# Shaping a minibinder against a nuclear transport factor 2 family protein

The starting design was a minibinder of 94 residues with three helices, set against a nuclear transport factor 2 family protein from Sphingomonadales.

Target: MPKQCTEVNLADWEDRIKRLEDAEAIRNLIASYGPAADRGDAKTVSEIWWKDGAYDVGGFGVSKGRVEIAALITGDTHRQLMAKGCAHILSPHEIDLEGDRATATGYSTVFRKSDSEYEAWRVSFNEWIFEKREDEWRAVLRVNRPVDGKGGLNEH

Starting design: RRRSRATRRRQRAIAEILIRRLERVQQEILRRLSQEDDDLEIFYDAVELTNWLYRFIDALDDDDDDDDDDFDDDDFDEIADSVEQLLARFARRQ

This is the structural model for those sequences.
């Protein structure tokens, strides 16, 4: 009896630690987007996604695959933001883990420098889907929608 | 050492040509929808060189008496060589 109870408890603790490590990995991926985008690091941005991943930016279209996602960083809109000075601030996201799949939701704000001040250029709600493949987490989908008084994008 | 106005105009014109060539590489890889690692690396390198060249142009345009210590002539020549090497890598992928 004691041996089997000890082995079950040990496996439970290992699973709890794994879930914490998974959540931390996802938080780091989300947190890395803003600084990478702001410095024009298209490689770091696109590698947040799996090769089959997509980024749906409300008002700008859907980018499918890493080359299209990286091209968001090289586009005229983003280049103009970088030239003026910008910061993509991603809030902490709520993460719902389920095995090798996770969803995450949270806000993002793009601040843009205007003369001696910073203005909120775009305020958005984000919904992400992540998958763990070969012990690595990356995004398969991010949906970004402007906050416009309709309560965000949480409705199916 | 301060750049002459003629030198600044020449370097600016060359930088614009290099940017257009780099942007054509980026657009072609994008048009192919390639997921090949070598094409992705060429795309990333082209972006980095393009970013450098845009910053170089901005420094030339902002202030005529601005000392361009961050961008000397050797740095520009090195970037131009890097662009030529990248274009050769891309041509081998055709």

The binder's first two helices gathered around the target helix bearing V67, A70, A71 and T74. Binder I29, L30, L40 and F43 all met target V67, while D37 and E41 formed salt bridges with target K51 and K43. Further along helix 2, Y44, N51 and Y54 reached target S46, G40 and R79, respectively.

All structures and outcomes here came from a prediction model, and real binding may differ. Each round was built on, and compared with, the best design so far, called the template.

## 1. E23D

Binder E23, in helix 1, only grazed target R79. Shortening it to aspartate was predicted to improve binding, and the variant became the template. D23 had no steady target contact, but binder N51 gained a hydrogen bond to R79. The shorter acid may have left the arginine freer to meet that partner.

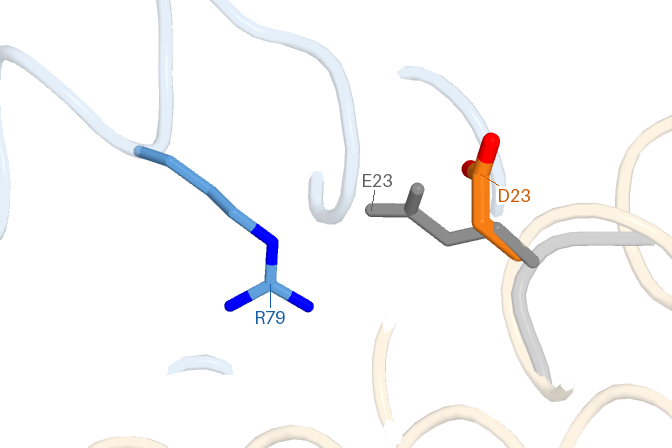
E23D near target R79, with the old side chain gray, the new one orange and target residues blue. These views use one predicted model apiece and draw its polar contacts as dashes; a bond that most other predictions lack is treated as absent in the text.

## 2. I79T

The binder's I79 lay in helix 3, without steady target contact. With threonine there, the design ranked far lower and had no reliable bound pose, so isoleucine stayed. Interface contacts did not explain this; a smaller, more polar residue may have weakened the binder's own core.

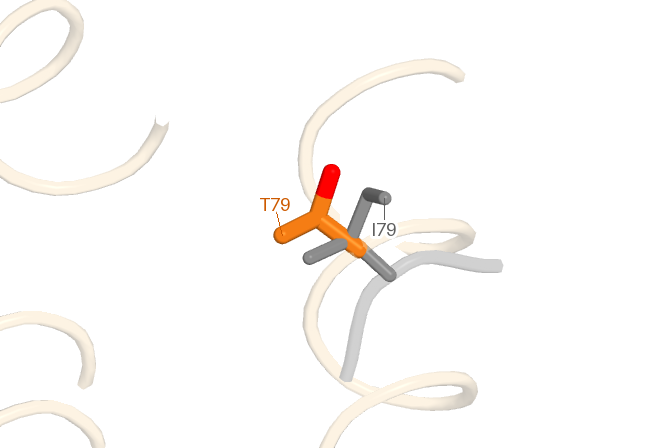
I79T, with no target residue close enough to draw.

## 3. A6G

Early in binder helix 1, A6 made no lasting contact with the target. Glycine was predicted to be harmless, though it offered no gain and was not adopted. G6 also stayed off the interface, where its lower helix propensity apparently mattered little.

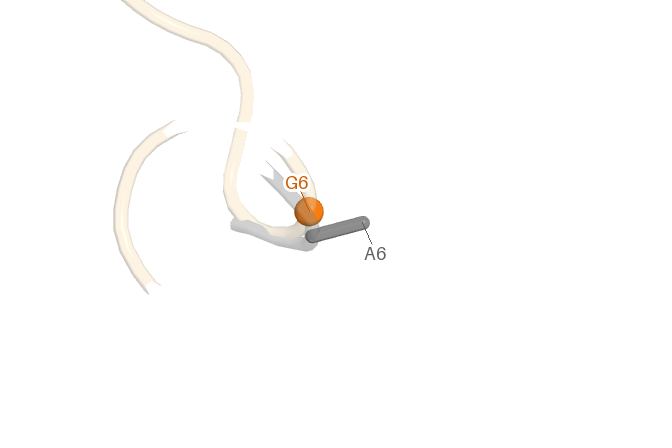
A6G, with no target residue within drawing range.

## 4. F43K

From helix 2, binder F43 rested against target V67, A70 and A71. Lysine was strongly disfavored by the calculation and was dropped. No dependable pose emerged, probably because a flexible, charged chain could not cover this nonpolar patch as the broad ring had.

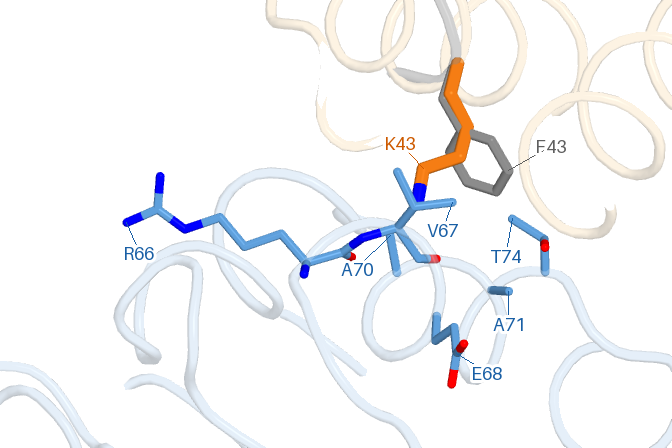
F43K laid onto the earlier design's pose, beside target R66, V67, E68, A70, A71 and T74.

## 5. I29S

Binder I29, in helix 1, leaned on target V67. The serine variant was predicted to bind far worse, leaving the template unchanged. It could not be placed confidently on the target. A small hydroxyl side chain likely gave up hydrophobic packing, against V67 or within the binder itself.

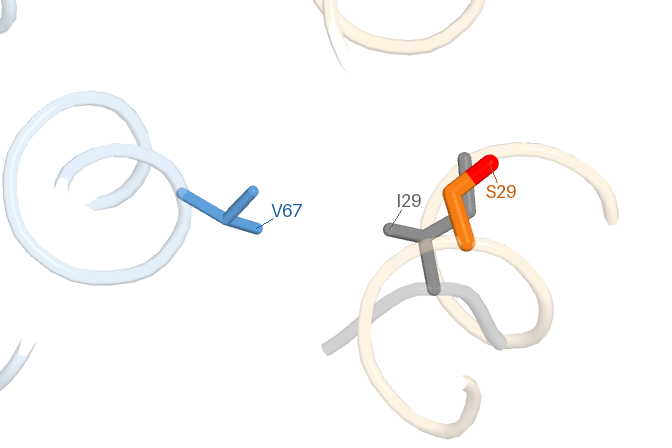
I29S beside target V67.

## 6. T50D

In helix 2, binder T50 brushed target R79. Aspartate was predicted to impair binding and was not kept. D50 did form a salt bridge with R79, but binder L40 lost its packing on target R66. The new charge pair may have shifted the helix, or failed to repay the cost of stripping water from the acid.

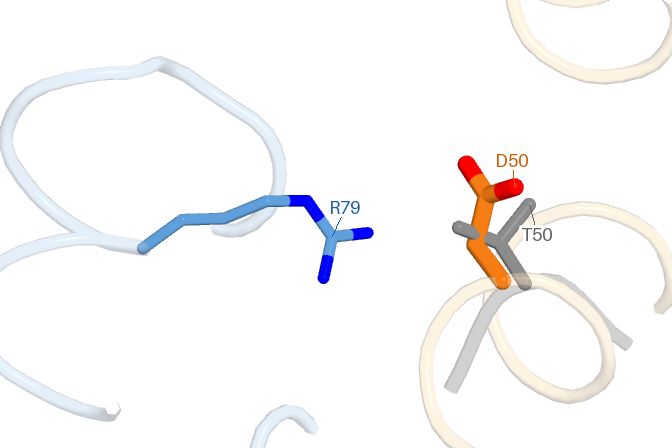
T50D next to target R79.

## 7. Q26R

Binder Q26, in helix 1, lightly touched target T74. The arginine replacement ranked far lower, and glutamine remained. With no credible pose to inspect, the cause was uncertain, but the longer, positive side chain may have crowded the interface.

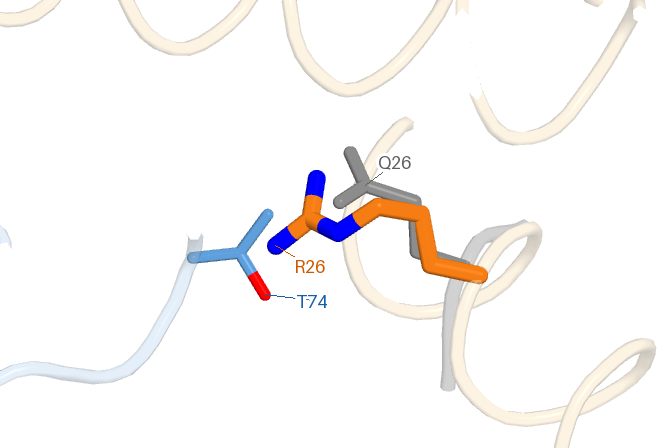
Q26R near target T74.

## 8. R1H, V47A and Y54F

R1, at the binder's tip, had no steady target contact. In helix 2, V47 sat against target A42 and T74, and Y54 against target R79. Together, the three replacements were predicted to be helpful, and all entered the template.

H1 remained out of contact, A47 only skimmed A42 and T74, and F54 kept the packing on R79. Alanine may have eased a tight fit, and the tyrosine hydroxyl seemed dispensable, but no single replacement could be credited.

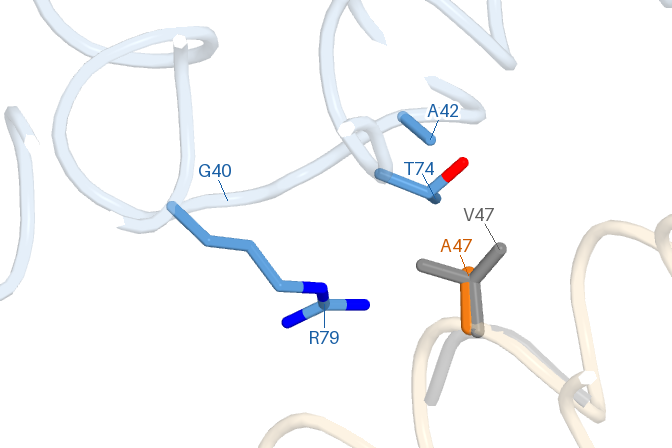
V47A among target G40, A42, T74 and R79.

## 9. Y44K

Binder Y44, in helix 2, lay against target A42 and K43 and hydrogen-bonded to S46. Lysine was predicted to be very harmful and was discarded. The model found no convincing pose. Losing both ring and hydroxyl, while bringing a positive charge near target K43, plausibly accounted for this.

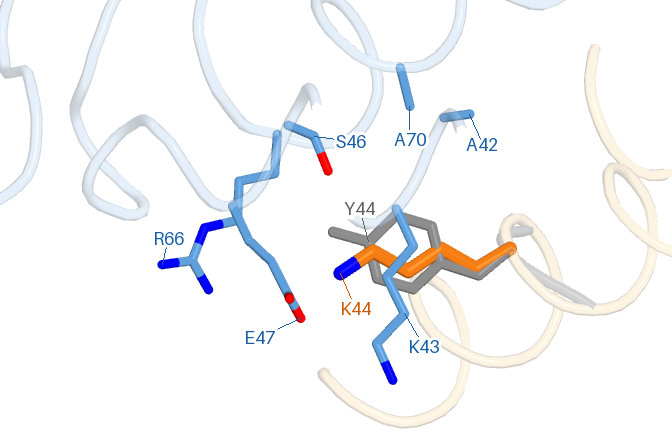
Y44K laid onto the earlier design's pose, with target A42, K43, S46, E47, R66 and A70.

## 10. Q35V

In the loop between binder helices 1 and 2, Q35 made glancing contact with target K51, K64 and G65. The calculation favored valine, which joined the template. V35 packed on target V67, while binder I29 lost its contact with V67 and L33 its contact with target E68. A compact hydrophobic group in the loop seemed to be worth that rearrangement.

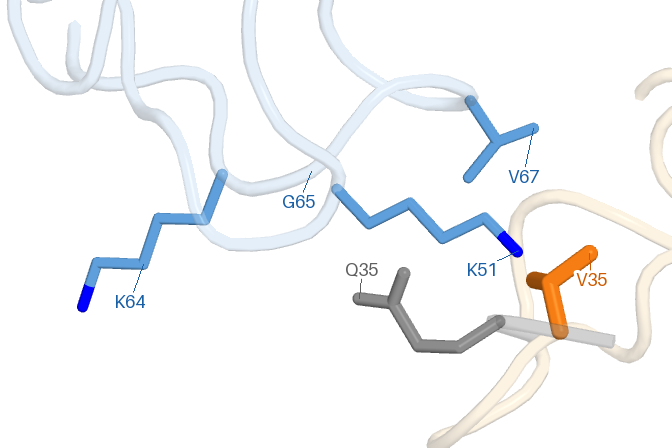
Q35V with target K51, K64, G65 and V67.

## 11. L49Y, D70E and R93K

Binder L49 in helix 2, D70 in a loop and R93 in helix 3 all lacked steady target contacts. The combination ranked lower, and none of it was carried forward.

The new residues also stayed off the target. Binder I29 regained target V67, but the salt bridge from binder E41 to target K43 disappeared, as did the packing of binder T50 on target R79. The effect appeared indirect and could not be assigned to one replacement.

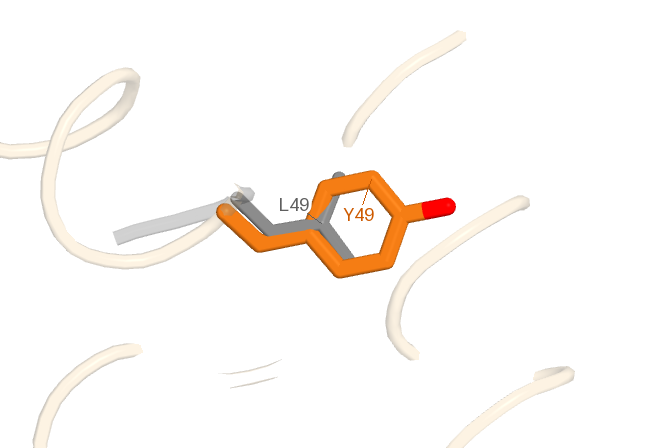
L49Y, with no target residue near enough to show.

## 12. D58K

Binder D58, late in helix 2, had no stable partner on the target. Reversing its charge left predicted binding about the same, so the template stood. K58 just reached target A83, which offered no charge for it to pair with.

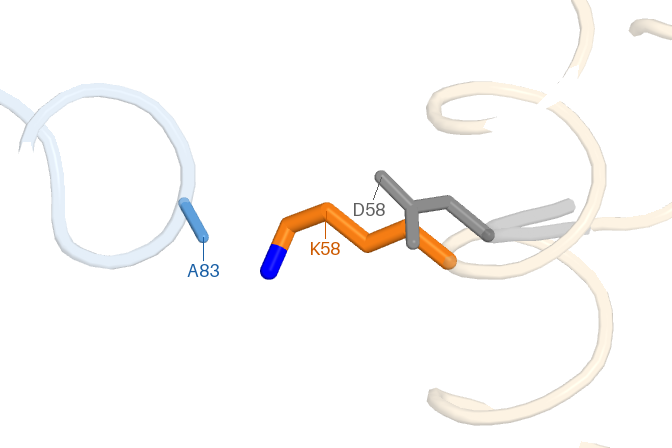
D58K near target A83.

## 13. L30A

From helix 1, binder L30 covered target V67, E68 and A71. The alanine variant was predicted to bind worse and was set aside. A30 kept only a faint touch on V67. Binder I29 returned to that valine, but apparently could not make up for the surface leucine had buried.

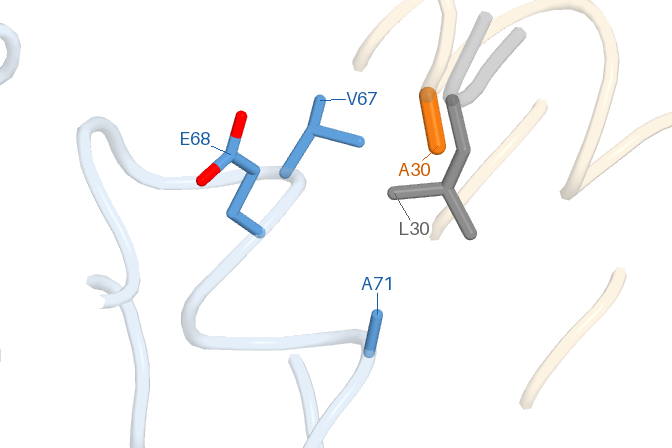
L30A facing target V67, E68 and A71.

## 14. T7E

Binder T7, near the start of helix 1, held no steady target contact. Glutamate ranked about level with the template and was not retained. E7 found no target partner either, consistent with a position remote from the interface.

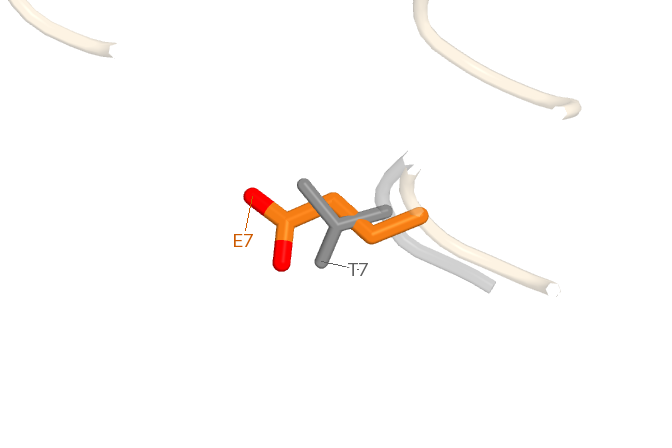
T7E, with no target residue close enough to appear.

## 15. F43L

Binder F43 still spanned target V67, A70 and A71. Leucine was predicted to impair binding severely, so phenylalanine stayed. As with lysine, no trustworthy pose was found. Since leucine is also nonpolar, hydrophobicity alone seemed insufficient: the ring's size and flat shape probably mattered.

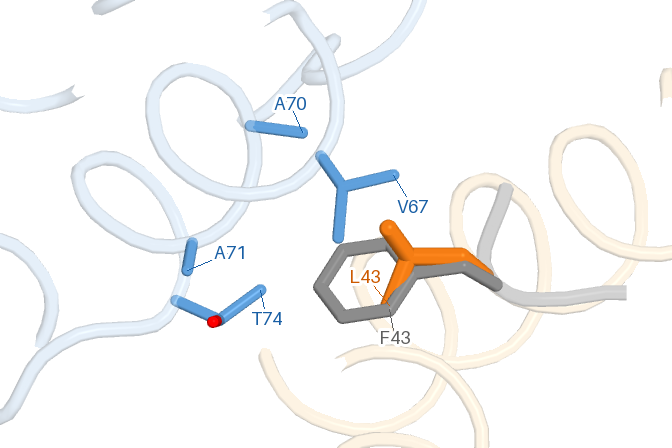
F43L opposite target V67, A70, A71 and T74.

## 16. E28Q

In binder helix 1, E28 did not steadily engage the target. The calculation was indifferent to glutamine, and the template was kept. Q28 made no lasting target contact either, suggesting that the charge here contributed little.

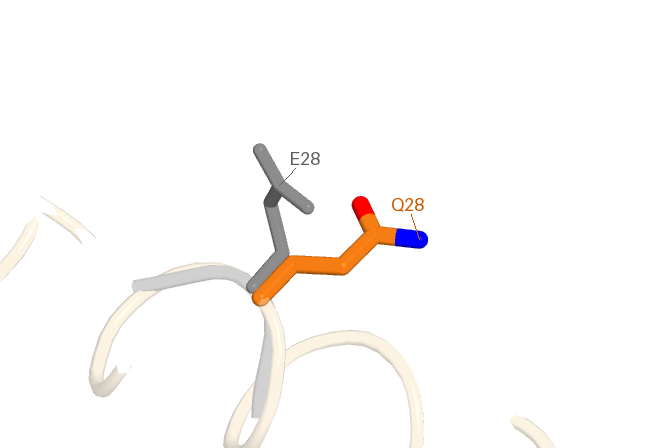
E28Q, with no target residue in range to draw.

## 17. N51Q

Binder N51, in helix 2, hydrogen-bonded to target R79 and to the backbone of target G40. Glutamine was disfavored by the calculation and was not adopted. Q51 bonded to the backbone of target R39 and rested on G40, losing both original hydrogen bonds, while binder T50 lost its packing on R79. One extra methylene likely carried the amide past its best position.

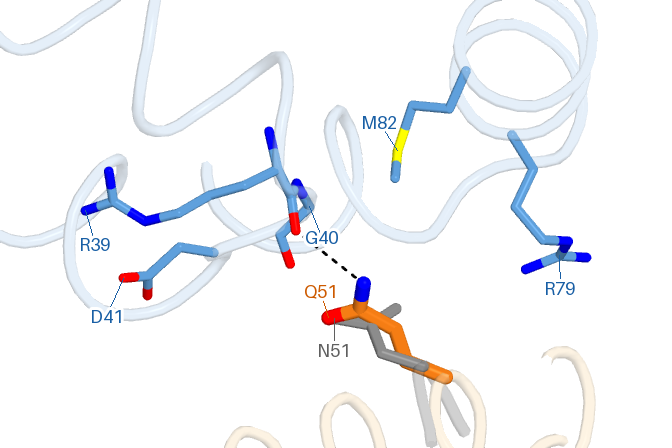
N51Q amid target R39, G40, D41, R79 and M82.

## The resulting design

The best design was the template from round 10, carrying R1H, E23D, Q35V, V47A and Y54F. It ranked far higher than the start, and its interface was predicted with confidence.

Final design: HRRSRATRRRQRAIAEILIRRLDRVQQEILRRLSVEDDDLEIFYDAAELTNWLFRFIDALDDDDDDDDDDFDDDDFDEIADSVEQLLARFARRQ

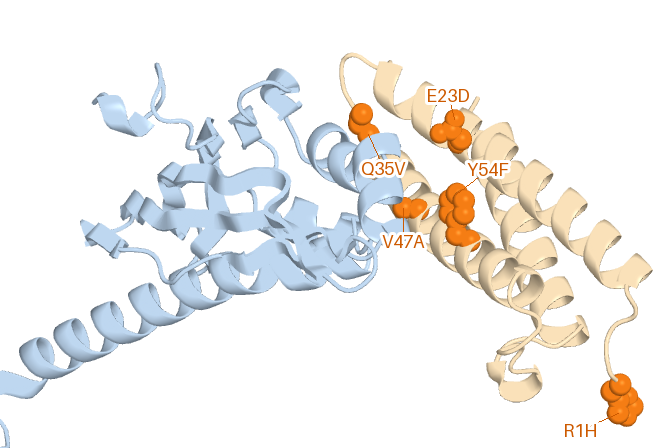
The whole final complex, with the target pale blue, the binder pale orange and side chains that differ from the start as orange spheres.

## What this target wants

The predictions favored close nonpolar cover over target V67, A70 and A71: an aromatic ring at binder position 43, a leucine-sized chain at 30 and a compact hydrophobic residue at 35. Binder L40 added to that cover, though it was never varied. Beside this patch, they favored tyrosine over lysine at binder position 44, lying on target K43 and bonding to S46.

Around target G40 and R79, the preferred arrangement was a short amide at binder position 51, flanked by T50 and a ring at 54, with aspartate rather than glutamate at 23. Binder D37 and E41 supplied salt bridges to target K51 and K43, although neither was tested directly.

The calculations argued against lysine at binder positions 43 and 44, arginine at 26, and shrinking L30 or F43. They also disfavored aspartate at 50, despite its salt bridge, and small polar residues at 29 and 79, although neither isoleucine steadily touched the target in the final design. Single replacements at binder positions 6, 7, 28 and 58 made little predicted difference.